# Nanobody swaps against a FeoA-like domain

The target is the ferrous iron transporter FeoA-like domain-containing protein from Bacillaceae.

Target sequence: MKLNLAQCRVGEKVRVKSLHMNENKQRRLMDMGLLPGTVLEVSRIAPFGDPMAIKVRGFQMSFRKKEAEEILVEFVK

Starting nanobody, numbered straight along the chain: QVQLVETGGGLVQAGGSLRLSCAASGRTFSIDSMAWFRQAPGTEREFVALIFRDGITDYADSVKGRFVISRDNDKNMAYLQMNSLKSEDTAIYYCGALRTDSVGFYTEQRGYDYWGQGTQVTVSS

Folding the sequences together gives this model.
């Protein structure tokens, strides 16, 4: 079963496995430090699951639900 | 390739209301998020509210319950209804727009591609 970022809850820490959005968006995220192997923490989810925010190395990023669905992750203990 | 113009600012007494408007022109089909930010003297521009093309919204904690953002996609307008205004709301209010191919920074000024000139809101006691 593939786990994506949109399935995560506030407070969960996950590691990015892969990015599946279009190449332009992938490049922007990778340039900002969201790479395969990066550990992130889900910090906020709006009432209907859209948008959501994560923390990466002390800064915050936000995603629409469709964007988060394109980021495959795995839980970090 | 997108121009934004804010209107509706002014002087208002505490407890009062104002409605800001942001008109977008140019290549407006490429805009997804429209947002309001504000800047008081001596501070950095801070997030107030955003609305995506599909109507999903988000708000800064400091304005939740008092401000309502809306948009008219056909007219390429965004609106900020500001109620129960406080002196702390005094600032220049800026409209920002983010393209549909952007990602990652919806509540931060660095994520927005286009900005208006700003409109002053002054809340007197």
């Amino acid at each position: 079963m593939k786990l994506n970022l949109a399935q995560c809850r506030v407070g969960e820490k996950v590691r990015v496995k892969s990015l599946h959005m279009n190449e332009n968006k992938q490049r922007r995220l990778m340039d900002m430090g969201l790479l395969p192997g990066t550990v992130l923490e889900v910090s906020r989810i709006a009432p209907f699951g859209d948008p959501m925010a994560i923390k990466v190395r002390g800064f915050q990023m936000s995603f629409r639900k469709k964007e988060a669905e394109e980021i495959l992750v795995e839980f970090v203990k | 390739q997108v121009q934004l113009v804010e209107t509706g600012g002014g002087l208002v007494q505490a407890g009062g209301s104002l409605r800001l408007s942001c008109a977008a022109s140019g290549r407006t089909f490429s805009i997804d998020s429209m947002a309001w930010f504000r800047q008081a003297p001596g501070t950095e521009r801070e997030f107030v509210a955003l609305i995506f093309r599909d109507g999903i919204t988000d708000y800064a904690d400091s304005v939740k319950g008092r401000f309502v953002i809306s948009r008219d996609n056909d007219k390429n307008m965004a609106y900020l209804q500001m109620n129960s205004l406080k002196s702390e709301d005094t600032a220049i209010y800026y409209c920002g727009a983010l393209r549909t191919d952007s990602v990652g920074f919806y509540t931060e000024q660095r994520g927005y591609d286009y900005w208006g000139q700003g409109t002053q809101v002054t809340v007197s006691s």

Everything below, structures and rankings alike, is computed from a model's scoring of the interface; nothing has been measured.

## 1. S102D

Problem: Residue 102 of the binder sits in CDR3, facing the target. What happens when its small polar serine becomes an acid, S102D?

Solution: The swap ranks better and becomes the running best. S102 makes a hydrogen bond to the target's R28; D102 makes a salt bridge with it. A likely reason is charge: an acid suits an arginine better than a neutral hydroxyl does.

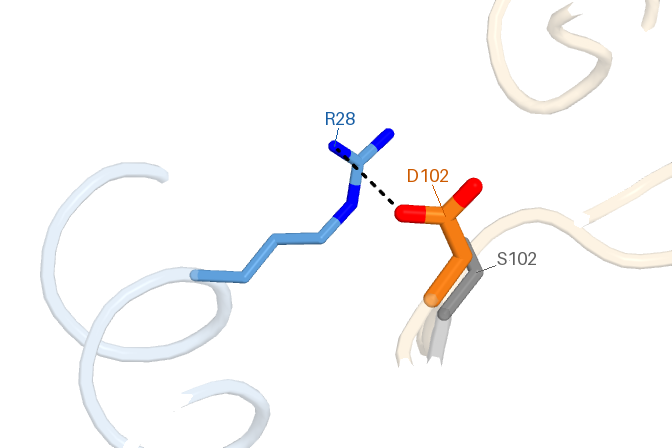
Close-up of S102D with the target's R28; the old side chain is gray, the new one orange and the target blue. These views use one predicted model apiece and draw its polar contacts as dashes; the discussion ignores those that don't recur across predictions.

## 2. Y106E

Problem: Further along CDR3 is a tyrosine. Can an acid stand in for it, as Y106E?

Solution: Y106E is strongly disfavored by the calculation, so the running best stays. Y106 packs against the target's S62, F63, R64 and E67, hydrogen-bonds to E67, and bonds to S62 through its backbone. E106 only grazes Q60 and S62. Probably the loss of the aromatic ring matters, and a negative charge is a poor match for E67.

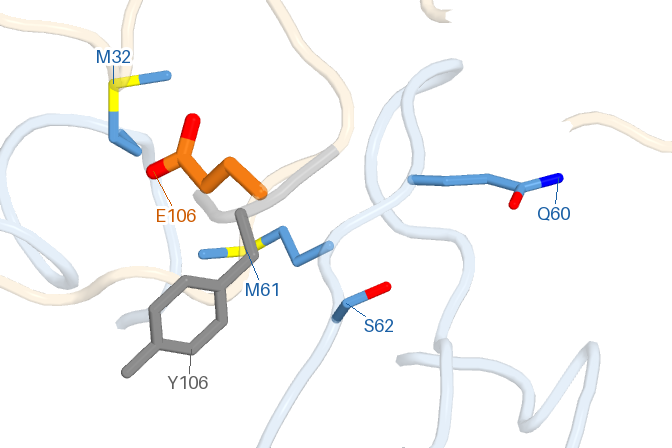
Close-up of Y106E, the old binder laid onto the new pose, with the target's M32, Q60, M61 and S62.

## 3. D58G/T107R

Problem: Two swaps arrive together: D58G in CDR2 removes a side chain, and T107R in CDR3 adds a long, charged one. How does the pair fare?

Solution: It ranks far worse and is dropped. In the running best, D58 forms a salt bridge with the target's R44 and packs against P51, while T107 has only slight contact with Q60 and S62. The model settles on no trustworthy pose for the pair, so new contacts can't be read. Losing the acid opposite R44 is a plausible part of the cost, but the two swaps are not separated here.

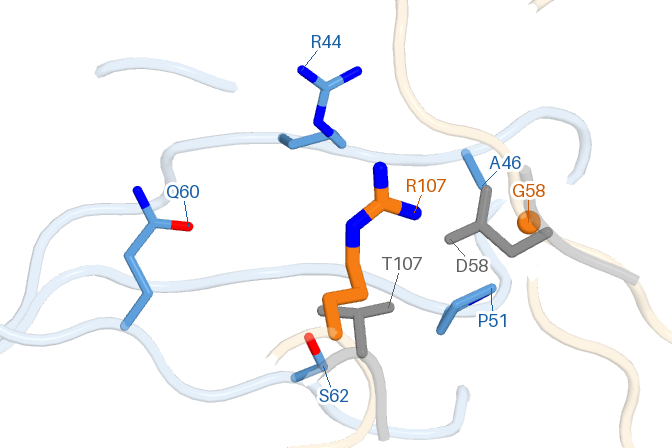
Close-up of D58G/T107R with the target's R44, A46, P51, Q60 and S62.

## 4. G104L

Problem: G104 has no side chain. Does filling that space with a greasy one, G104L, help the middle of CDR3?

Solution: No, it is far inferior by the score, and the running best is unchanged. L104 keeps the backbone-to-backbone hydrogen bond with the target's S62 and even gains packing on L29 and F63. But its neighbor V103 loses its packing on K25, R28 and L29. Size is the likely culprit: the added bulk seems to displace V103.

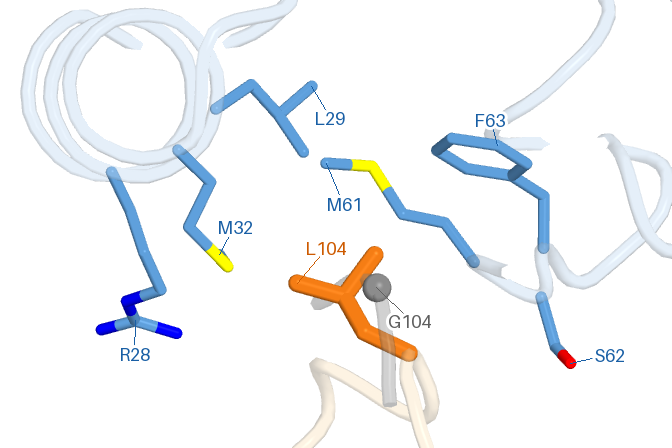
Close-up of G104L with the target's R28, L29, M32, M61, S62 and F63.

## 5. F52R/D102E

Problem: F52R puts a positive charge in CDR2, while D102E lengthens the acid in CDR3 by one carbon. Does the running best tolerate both?

Solution: The pair is expected to reduce affinity sharply, and it is not kept. F52 packs on the target's P51 and R64, and D102 holds its salt bridge with R28. No dependable pose emerges for the new version. Arginine at 52 would bring like charge toward R64, which may hurt, though the share due to D102E remains unknown.

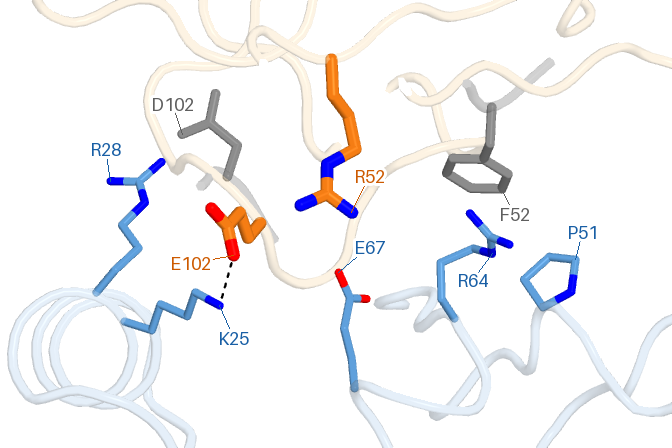
Close-up of F52R/D102E with the target's K25, R28, P51, R64 and E67.

## 6. R110L

Problem: Late in CDR3 sits an arginine. What changes if its charge is removed by R110L?

Solution: Almost nothing: the swap ranks about level, and the running best stays. R110 has only marginal contact with the target's R28 and F59, and L110 has no steady contact at all. With so little at stake in either version, a flat result is unsurprising.

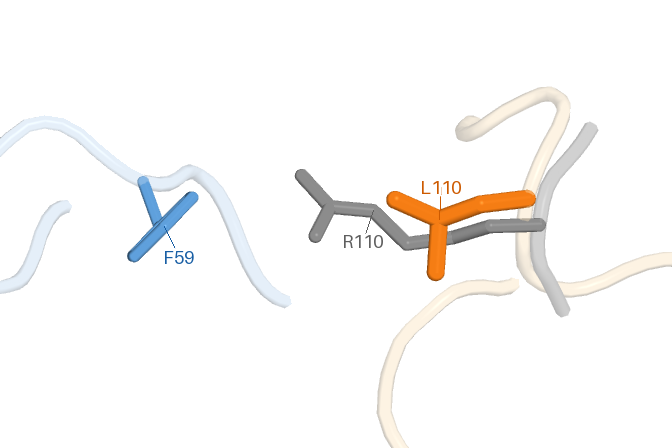
Close-up of R110L with the target's F59.

## 7. I56R

Problem: I56 is a greasy residue in CDR2. Is a longer, positively charged side chain, I56R, any better?

Solution: It is computed to be unfavorable, and the running best holds. I56 packs on the target's D50; R56 packs on both D50 and F48. The binder's K64 also no longer sits close to the like-charged R44 of the target. On paper these contacts look no poorer, so they do not explain the drop.

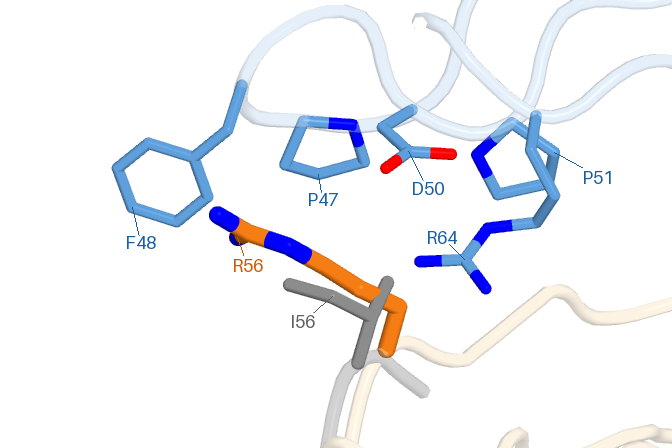
Close-up of I56R with the target's P47, F48, D50, P51 and R64.

## 8. F52H

Problem: Position 52 returns, this time alone. Can a smaller, more polar ring, F52H, do phenylalanine's job?

Solution: F52H ranks far worse and is set aside. F52 packs on the target's P51 and R64, whereas the model finds no reliable placement for the histidine version. The inference is that this spot rewards a large, nonpolar ring, and histidine gives up both size and greasiness.

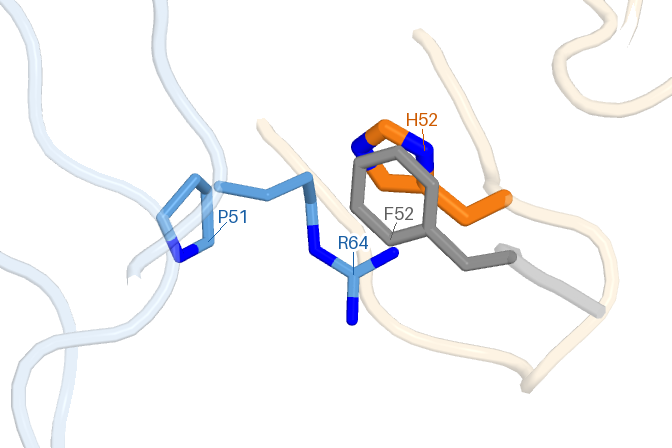
Close-up of F52H with the target's P51 and R64.

## 9. F105L/G111E

Problem: F105L trims an aromatic residue in CDR3, and G111E adds an acid near the loop's end. What does the pair do?

Solution: It is heavily disfavored by the calculation, leaving the running best in place. F105 packs on the target's M32, F59 and M61; L105 keeps only M32. G111 barely meets R28, and E111 barely meets M32. The backbone hydrogen bond from the binder's Y106 to S62 also disappears. Less nonpolar surface may contribute, but the pair leaves the blame unassigned.

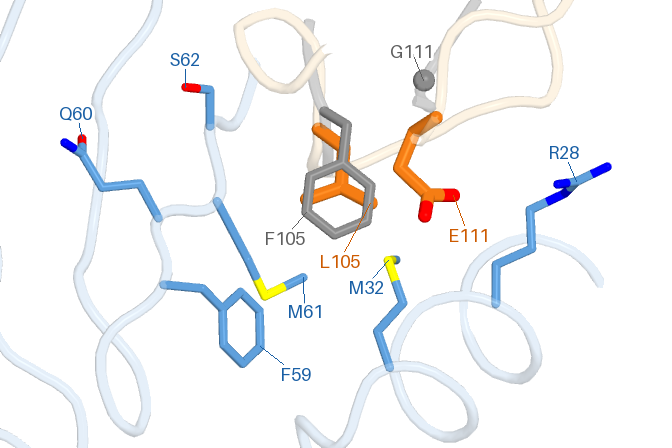
Close-up of F105L/G111E with the target's R28, M32, F59, Q60, M61 and S62.

## 10. V103I/F105L

Problem: F105L comes back with a different partner, V103I, which adds one carbon to a greasy CDR3 residue. Is the result the same?

Solution: This pair is superior by the score and becomes the running best. I103 still packs on the target's K25, L29, F63 and E67, though V103's contacts with R28 are gone. L105 again keeps only M32, and the binder's I56 gains packing on R64. The contact list is hardly richer, so it does not account for the gain, and neither swap can claim it alone.

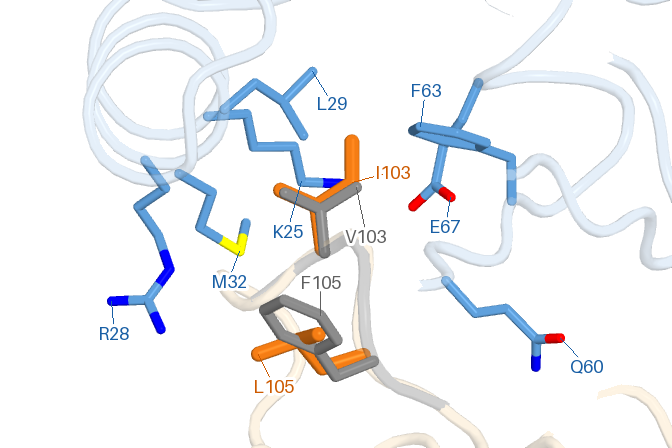
Close-up of V103I/F105L with the target's K25, R28, L29, M32, Q60, F63 and E67.

## 11. T107F

Problem: T107 is a small polar residue in CDR3. Should it become a large aromatic one, T107F?

Solution: T107F is expected to enhance affinity and is carried forward as the running best. T107's hydrogen bond to the target's Q60 gives way to F107 packing on P51 and S62. The binder's G104 regains a backbone hydrogen bond to S62, while I56 loses R64. Probably the nonpolar ring suits the proline.

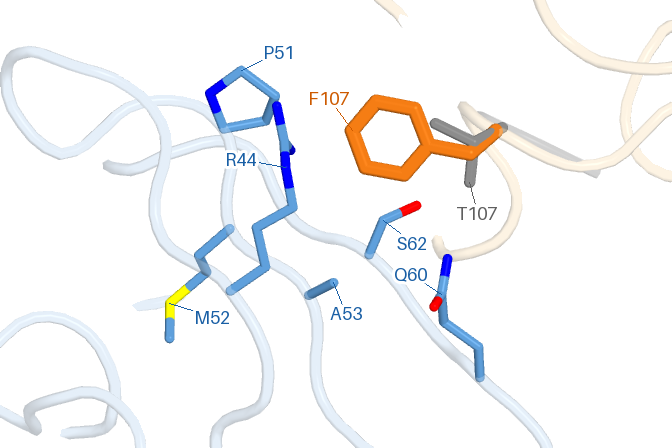
Close-up of T107F with the target's R44, P51, M52, A53, Q60 and S62.

## 12. D54F

Problem: If one aromatic can be tried, why not another? D54F replaces an acid in CDR2.

Solution: It ranks far worse, and the running best stands. D54 makes a salt bridge with the target's R64; F54 makes no steady contact. The binder's D32 picks up R64 instead, but D101 loses its salt bridge with R28, and G104 its backbone hydrogen bond to S62. The likely lesson is charge: phenylalanine cannot pair with arginine as an acid does.

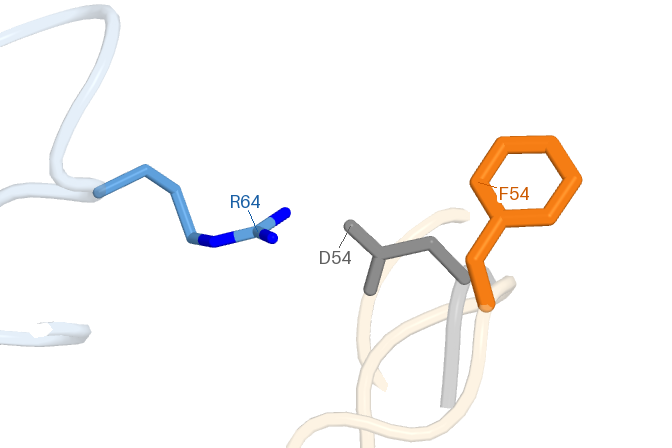
Close-up of D54F with the target's R64.

## 13. I103L/L105H

Problem: I103L keeps the same atoms in a different branching, and L105H makes its neighbor polar. How do they rank together?

Solution: Far worse, so neither is kept. I103 packs on the target's K25, R28, L29, F63 and E67; L103 retains only K25 and L29. H105 keeps M32, adds M61 and hydrogen-bonds to the backbone of Q60. Elsewhere, the binder loses D58's packing on P51, D101's salt bridge with R28 and Y106's packing on E67. The changed shape at 103 may matter, but the pair does not isolate it.

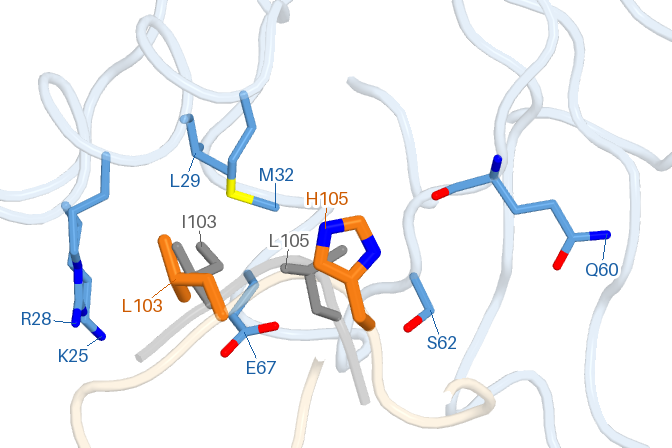
Close-up of I103L/L105H with the target's K25, R28, L29, M32, Q60, S62 and E67.

## 14. L98A/T100P

Problem: These two swaps lie at the start of CDR3, where L98 has no steady contact with the target and T100 barely reaches K25. Can L98A/T100P matter?

Solution: The pair is computed to be favorable and becomes the running best. Direct contacts at 98 and 100 are unchanged, but the neighbors shift. The binder's D101 trades its bonds with the target's R28 for a hydrogen bond to N22 and packing on N24 and K25, and R99 no longer sits near the like-charged R28. Easing that repulsion may help; which swap is responsible is unknown.

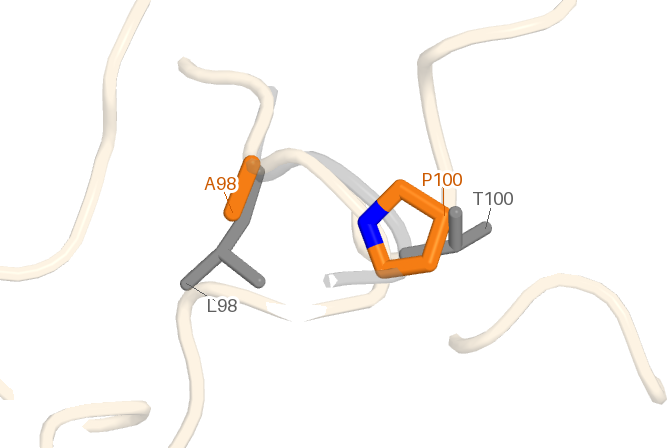
Close-up of L98A/T100P, with no target residue close enough to be drawn.

## 15. D101Y

Problem: D101 now has new surroundings. Would a large aromatic, D101Y, use them better?

Solution: D101Y is inferior by the score, and the running best remains. D101 hydrogen-bonds to the target's N22 and N24 and packs on N24 and K25. Y101 keeps the packing but loses both hydrogen bonds. A small acid seems the better match for this polar patch with its nearby lysine.

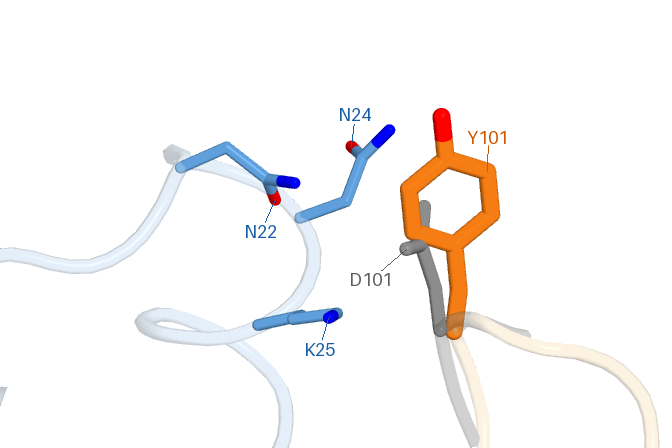
Close-up of D101Y with the target's N22, N24 and K25.

## 16. I56D/D58N

Problem: In CDR2, I56D adds an acid while D58N neutralizes one two residues away. Does moving the charge pay?

Solution: The pair ranks worse and is not adopted. D56 gains a salt bridge with the target's R64 but sits close to the like-charged D50. N58 still packs on P51, yet D58's salt bridge with R44 is gone. The charge lost opposite R44 is a reasonable suspect, though the two effects stay entangled.

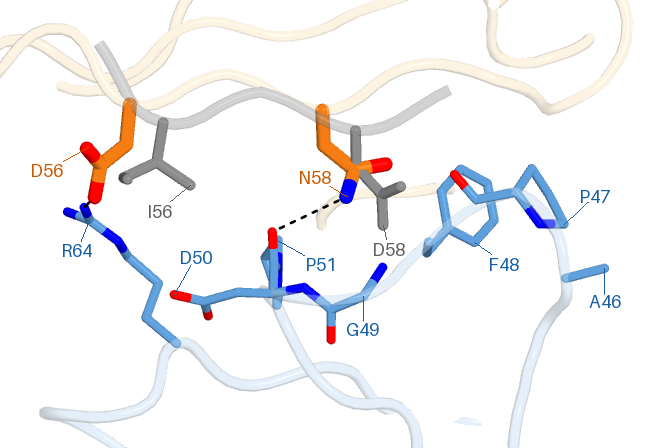
Close-up of I56D/D58N with the target's A46, P47, F48, G49, D50, P51 and R64.

## 17. D101S/I103F

Problem: D101S shrinks and neutralizes one CDR3 residue, and I103F enlarges another. What is the net effect?

Solution: The calculation puts it below the running best, which is kept. S101 scarcely touches the target's R28, giving up D101's contacts with N22, N24 and K25. F103 keeps I103's contacts and adds packing on R28, but the binder's D102 loses its salt bridge there. Losing acidic contacts probably outweighs the extra packing, with the split between swaps unresolved.

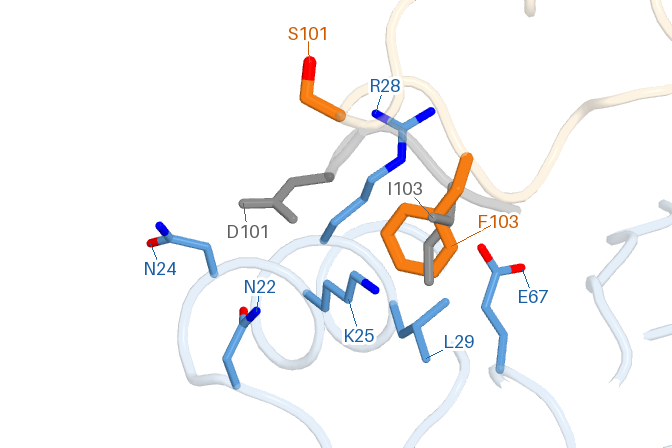
Close-up of D101S/I103F with the target's N22, N24, K25, R28, L29 and E67.

## 18. F107N

Problem: Position 107 is tested again. Can a compact polar residue, F107N, replace the ring?

Solution: It is strongly disfavored, and the running best is untouched. F107 packs on the target's P51 and S62; N107 offers a hydrogen bond to S62 and loses P51. The binder's D101 also loses its contacts with N22 and N24. As with T107F, the inference is that nonpolar bulk is worth more here than a polar contact.

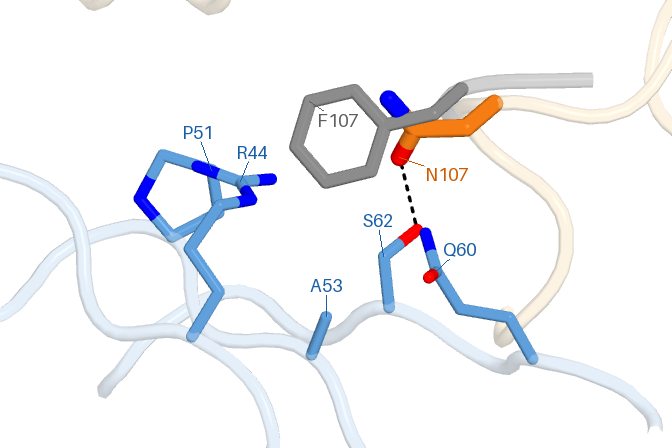
Close-up of F107N with the target's R44, P51, A53, Q60 and S62.

## The overall best

The best design is the one from step 14, carrying S102D, V103I, F105L, T107F, L98A and T100P. It is computed to be far superior to the starting nanobody.

Final sequence: QVQLVETGGGLVQAGGSLRLSCAASGRTFSIDSMAWFRQAPGTEREFVALIFRDGITDYADSVKGRFVISRDNDKNMAYLQMNSLKSEDTAIYYCGAARPDDIGLYFEQRGYDYWGQGTQVTVSS

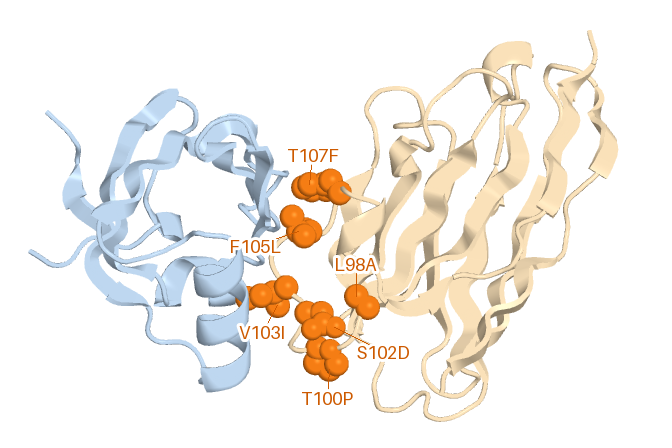
The whole final complex, target pale blue and binder pale orange, with side chains that differ from the start as orange spheres.

## What this target wants from a binder

The predictions favor acids opposite the target's arginines: D54 facing R64, D58 facing R44 and D102 facing R28. D54 has the clearest support, from a single swap; D58 was changed only alongside other residues. D101 is also best left as an acid, near N22, N24 and K25.

Around P51, they favor large nonpolar rings at 52 and 107. Histidine fails at 52 and asparagine at 107, each tested alone. Y106 should stay a tyrosine, since its ring and hydrogen bonds span S62 to E67, and an acid there is heavily penalized.

G104 should stay small, keeping its backbone bond to S62 without crowding residue 103. At 103, isoleucine is the best seen, and at 105, leucine against M32, but both rest on paired swaps: F105L ranks badly beside G111E and well beside V103I. I56 is best left alone, although the contacts do not say why arginine is worse. R110 appears free to change.

What to avoid, then, is positive charge near R64, polar residues against P51, and extra bulk at 104. Residues that barely touch the target still deserve attention, because L98A/T100P ranks better while changing only what their neighbors do.